The target is the putative monooxygenase YcnE from Trichococcus.

Target sequence: MIVINAEFNIMPEQKQQFLNEISELIQASKQEEGCLSYQLYEAITDENNFVMVEKWENPQAIELHNATSHLQNFAKKVPDYSRDAPKITVSFVKE

Starting minibinder: DDEEEESKSFKIMFMVFFLFIFILLAIALNEDEDASKDRARKLKPWLKSYKKQFKAIVQAFRDDEDKEEVDYMMKQFEKMEEKIEEALNQ

Computed backbone of the complex, before any changes:
Amino acid sequence: MIVINAEFNIMPEQKQQFLNEISELIQASKQEEGCLSYQLYEAITDENNFVMVEKWENPQAIELHNATSHLQNFAKKVPDYSRDAPKITVSFVKE
Amino acid sequence: DDEEEESKSFKIMFMVFFLFIFILLAIALNEDEDASKDRARKLKPWLKSYKKQFKAIVQAFRDDEDKEEVDYMMKQFEKMEEKIEEALNQ
Repeated sequence: MIVINAEFNIMPEQKQQFLNEISELIQASKQEEGCLSYQLYEAITDENNFVMVEKWENPQAIELHNATSHLQNFAKKVPDYSRDAPKITVSFVKE
Repeated sequence: DDEEEESKSFKIMFMVFFLFIFILLAIALNEDEDASKDRARKLKPWLKSYKKQFKAIVQAFRDDEDKEEVDYMMKQFEKMEEKIEEALNQ
């Protein structure tokens, strides 16, 4: 199992648009084969910091996800919402 | 088994970084000229940040991984970065 964390620091005036569009990404991504989890979390102590926690069955599922239109359409807009470059962390869970 | 799992882990991490860079290239080639210029101006420092993170990952696995494969992936990353910068300067 592969876990991906994508951390976002969102500009306050863009927060609502970010939430609207990432909700569409979440809904579409959950339908993908090999997607075990795809959830967005907001930091309680800093309302403009978010983390997307993704769980994927195998590397091929991630490769297919990155090729989808719903991810690429969202990714094109990230510079409009995010103050900093998203911080991506990849973790491998043995089962 | 252990060597194969470690090699797959390293390839997965590089694949995730490379594919994210592909997404940034698509942003740089956005058809809307005005929005594309603003996005492109943000992309250069973001690519620099990801390159630093990518190099740190390479250093962490250098002694434990196939040197030739790591060098190959590093060269592909650099080629892609050059293409993105050329597109941004158009």

All structures and effects on binding described here were predicted by computer, and none was measured.

## Mutant 1: E5R + Y50R

Here's what E5R + Y50R did to the binder: it lowered predicted affinity. These substitutions put arginines in the first and second helices. Neither the starting design nor the mutant settled into a reliable binding pose, so contacts could not explain the drop.

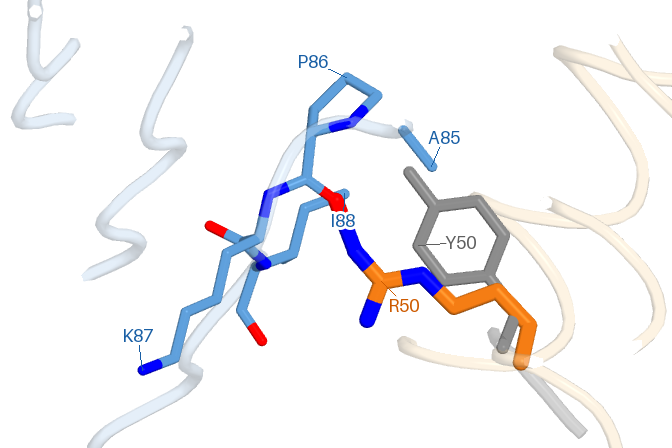
Binder substitution Y50R near target A85, P86 and I88, with the old side chain gray, the new one orange and target residues blue. Throughout, dashed lines are the polar contacts of just the one model drawn; the text follows the consensus of the predictions, so the two can differ.

## Mutant 2: L24M

Against the starting design, L24M won on predicted affinity and became the parent sequence. A credible pose emerged, with M24 in the first helix resting against the target's A75 and V78. Methionine is more flexible than leucine, which may have helped it fit this hydrophobic patch.

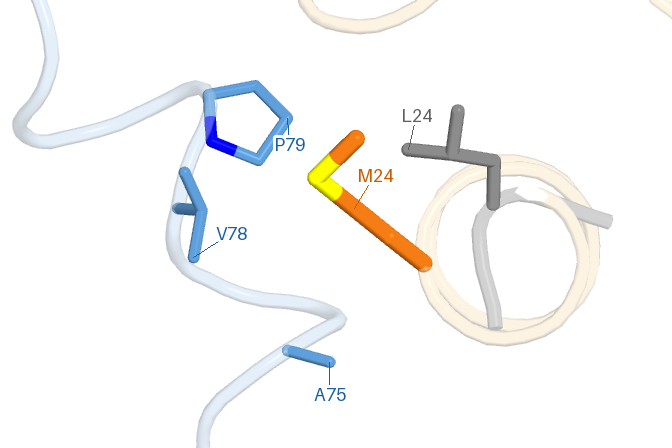
L24M beside target A75, V78 and P79.

## Mutant 3: I21A

Put simply, I21A made the modeled binder stick less tightly, and it was dropped. I21 had only grazed the target's I88, and alanine lost that touch. Binder R39 gained a hydrogen bond to the backbone of target K76, but the missing hydrophobic bulk apparently mattered more.

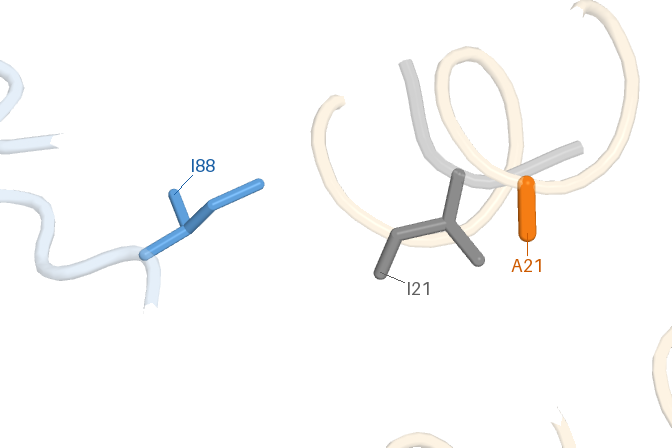
I21A near target I88.

## Mutant 4: M13A

With M13A introduced, predicted affinity held about steady, so the parent sequence stayed. M13 had brushed the target's F92, whereas alanine sat against its I2. Elsewhere, binder E6 gained a salt bridge to target K94 while binder I12 left F92. A long side chain seemed unnecessary at position 13.

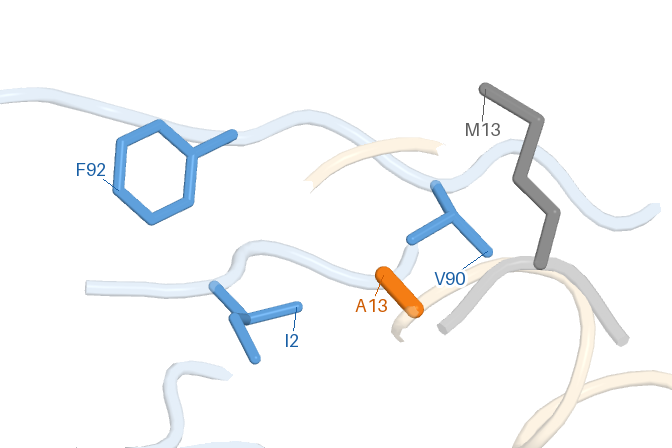
M13A among target I2, V90 and F92.

## Mutant 5: E31Q + W46K

Modeled next was E31Q + W46K, which appeared to impair binding severely and was discarded. Binder E31, in a loop, had formed a salt bridge with target K76. W46, in the second helix, had lain across the target's V78, P79, S82, D84, A85 and P86. Glutamine lacks the charge and lysine the broad ring, so either could explain why no dependable pose remained.

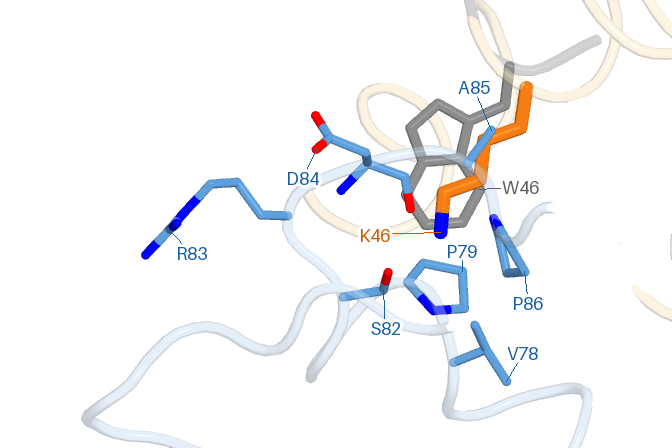
W46K laid onto the earlier design's pose, beside target V78, P79 and S82 through P86.

## Mutant 6: L19K + R39K + M74L

Here's what L19K + R39K + M74L did: it raised predicted affinity, and all three were kept. Binder K39 traded arginine's salt bridge with target D80 for a hydrogen bond to the backbone of target K76. L19 had touched the target's acidic E63, a more natural neighbor for lysine, though K19 made no lasting contact yet. Position 74, in the third helix, stayed off the interface. No one substitution could be credited.

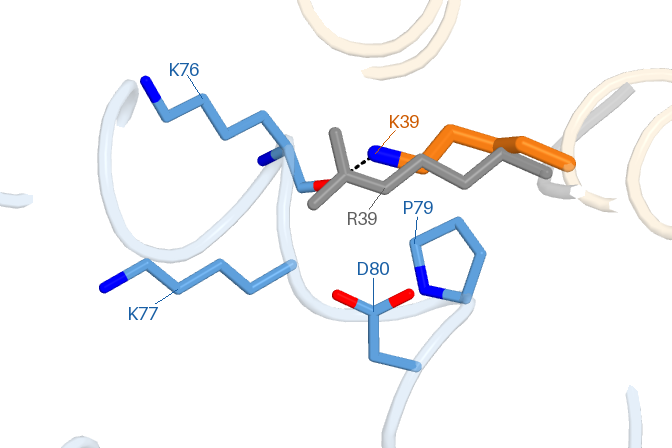
R39K near target K76, P79 and D80.

## Mutant 7: F20N + I23T + M24F

Against the parent sequence, F20N + I23T + M24F roughly tied on predicted affinity and was not adopted. Binder N20 swapped phenylalanine's packing on target N66 and L71 for a hydrogen bond to N66, which binder T23 also leaned on. F24 reached the target's V78 and P86 instead of A75. Gains and losses may have canceled.

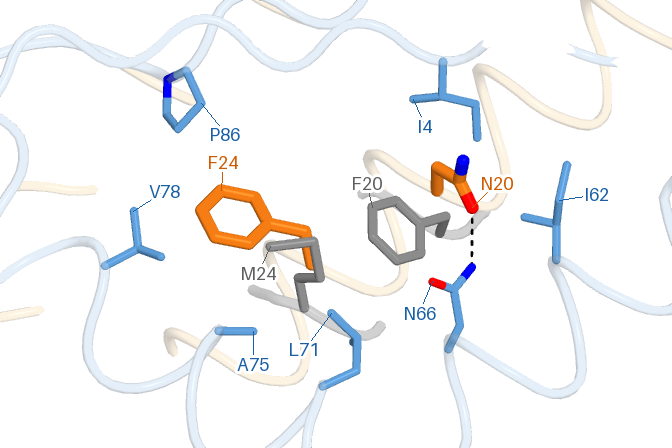
M24F and F20N among target N66, L71, A75, V78 and P86.

## Mutant 8: F10Y + W46A

Put simply, F10Y + W46A made the modeled binder stick far less tightly, with no convincing pose, and it was rejected. Binder F10 had made no consistent target contact, so suspicion fell on W46A. A methyl group cannot cover the surface that tryptophan did.

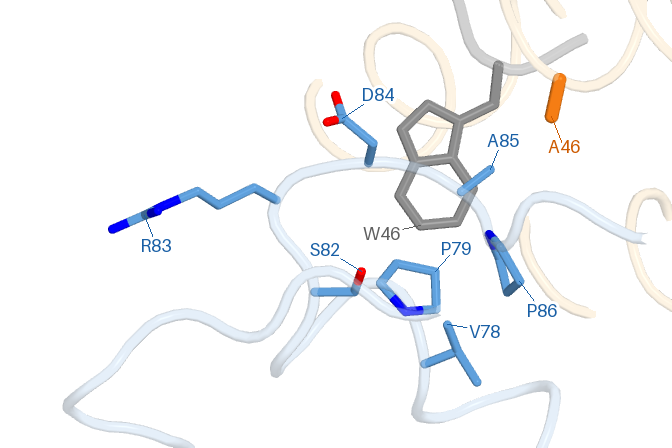
W46A opposite target V78, P79 and S82 through P86.

## Mutant 9: M13I + E31W + K39W

With M13I + E31W + K39W introduced, predicted affinity fell sharply, and the parent sequence stood. The pose became uncertain. The tryptophans replaced both binder residues that bonded to target K76, while branched isoleucine may have fitted poorly where M13 had met the target's I2, P59, V90 and F92. These effects could not be separated.

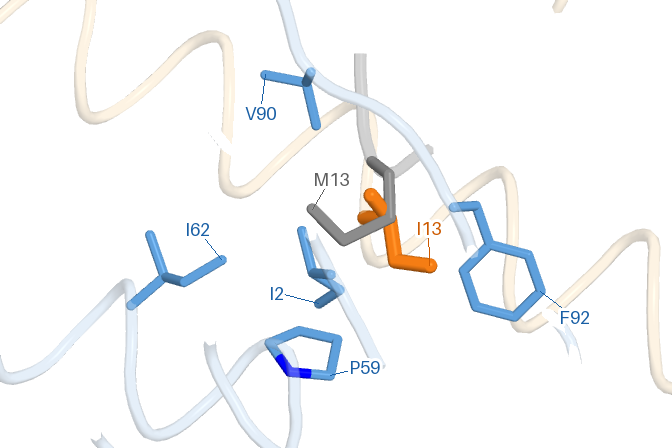
M13I among target I2, P59, V90 and F92.

## Mutant 10: F20I + A28I

The pair F20I + A28I appeared to enhance binding in the model and was carried forward. Binder position 20 moved from the target's N66 and L71 to I4 and I88, two hydrophobic strand residues well suited to isoleucine. I28 kept alanine's contact with target K76 and also reached P79. Binder K19 now formed a salt bridge with target E63, although M24 lost its contact with target A75.

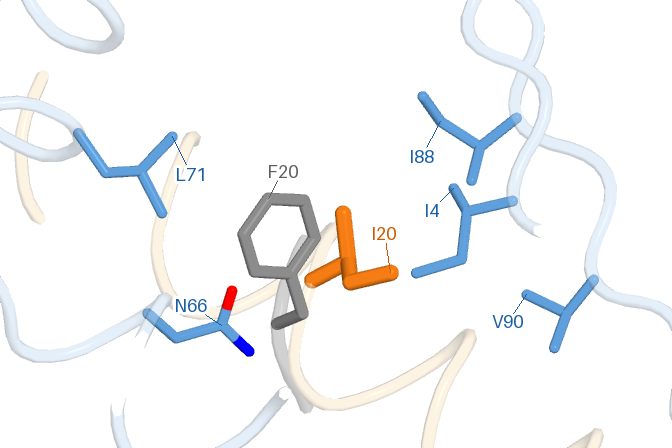
F20I among target I4, N66, L71 and I88.

## Mutant 11: M13A + I27L + D38E

Here's what M13A + I27L + D38E did: it left predicted affinity essentially unchanged, and the parent sequence was retained. Binder A13 held on to target V90 but gave up S91 and F92. L27 lay against the target's Q72 and K76, just as isoleucine had, and position 38 remained out of contact.

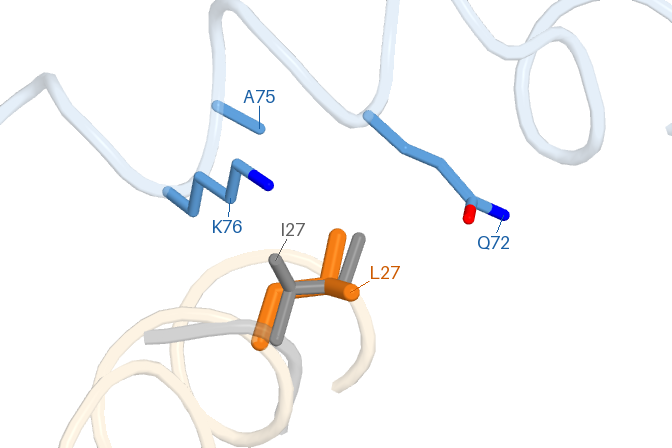
I27L beside target Q72, A75 and K76.

## Mutant 12: D2K + W46F + Y50W

Against the parent sequence, D2K + W46F + Y50W lost on predicted affinity and was set aside. Binder F46 kept most of tryptophan's contacts but missed target V78, and binder K42 lost its hydrogen bonds to the backbone of target P79 and S82. W50 preserved tyrosine's contacts, while K2 gave up a faint touch on target K94. The smaller ring at 46 was a plausible cause.

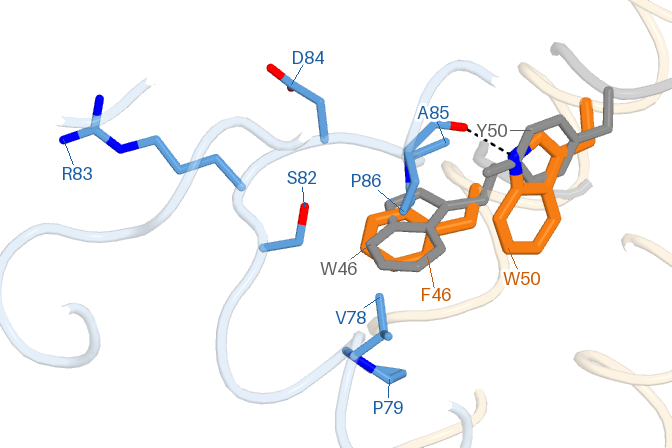
W46F and Y50W along target V78, P79 and S82 through P86.

## Mutant 13: S9R + F17N

Put simply, S9R + F17N made the modeled binder stick less tightly, so it went no further. Binder S9 had sat against target F92, whereas arginine brought a positive charge close to target K94. N17 kept phenylalanine's contact with target I88, added a hydrogen bond to its backbone and reached V90. Charge repulsion looked the likelier problem.

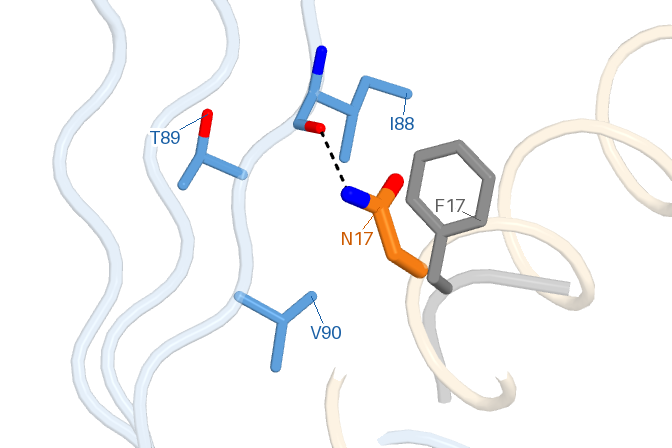
F17N beside target I88, T89 and V90.

## Mutant 14: E5R + K42F

With E5R + K42F introduced, predicted affinity plunged, no reliable pose survived, and the mutant was dropped. Binder K42 had donated hydrogen bonds to the backbone of target P79 and S82, which a phenyl ring cannot do. E5R also put a positive charge where glutamate had skimmed target K94. Both may have hurt.

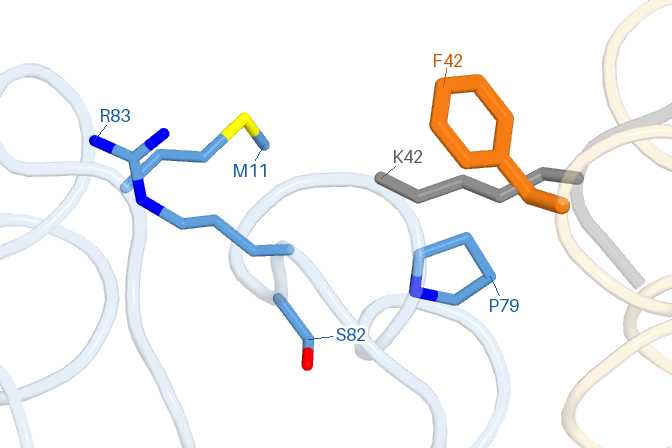
K42F near target P79, S82 and R83.

## Mutant 15: M13A + F17N + D66V

Modeled here was M13A + F17N + D66V, which appeared to enhance binding and became the parent sequence. Binder N17 again hydrogen-bonded to the backbone of target I88, and A13 rested on target V90. The binder's V66, in the third helix, made no steady contact. Since M13A had been neutral earlier, the result hinted that F17N was useful and S9R had spoiled mutant 13, though D66V could have contributed.

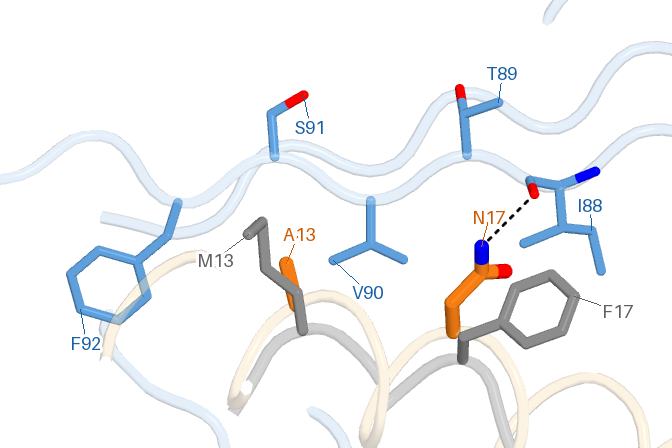
F17N and M13A along target I88 through F92.

## Mutant 16: V16I + I27L + Y50F

Against the parent sequence, V16I + I27L + Y50F won on predicted affinity and was kept. One carbon larger than valine, binder I16 added target P59 to its contacts with I62 and V90. L27 stayed on the target's Q72 and K76 but left A75. F50 still covered target A85 and P86, without tyrosine's hydrogen bond to the P86 backbone. Fuller packing at 16 may have helped, but it was not tested alone.

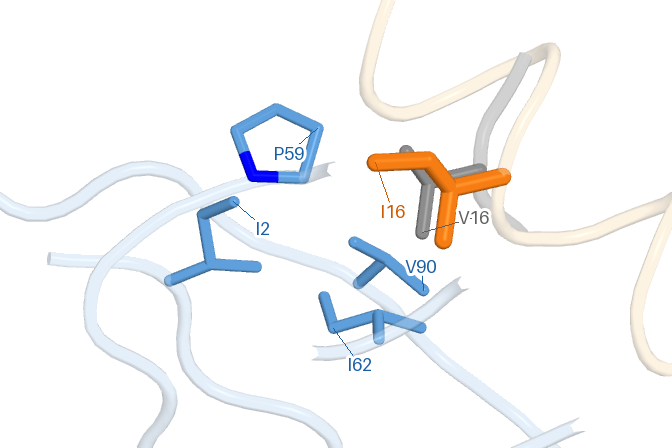
V16I among target I2, P59, I62 and V90.

## What the target wants

Mutant 16 was the best design overall, with a confidently modeled interface and far better predicted binding than the start.

Final sequence: DDEEEESKSFKIAFMINFKIIFIMLALILNEDEDASKDKARKLKPWLKSFKKQFKAIVQAFRDDEVKEEVDYMLKQFEKMEEKIEEALNQ

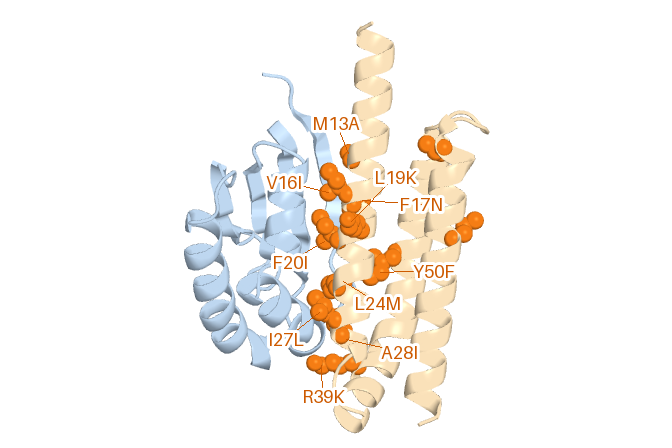
The final complex, with the target pale blue, the binder pale orange and side chains that differ from the start as orange spheres.

The predictions favor a largely hydrophobic face on the binder's first helix: isoleucine at 16 and 20 against the target's I62, V90 and I88, methionine at 24 against its A75 and V78, and aliphatic side chains at 27 and 28 beside its K76. Alanine suffices at 13, but not at 21. On the second helix, they favor tryptophan at 46 across the target's V78 to P86 stretch, with another aromatic at 50.

Polar residues complete the modeled interface. Binder N17 and Q53 hydrogen-bond to the backbone of target I88, and binder K39 and K42 to the backbone at target K76, P79 and S82. Binder E6 and K19 pair with target K94 and E63.

The predictions argue against shrinking the binder's W46, replacing its K39 or K42 with aromatics, removing the charge of its E31, or placing arginine near the target's K94. Each of those warnings comes from mutants with several substitutions, so each remains an inference.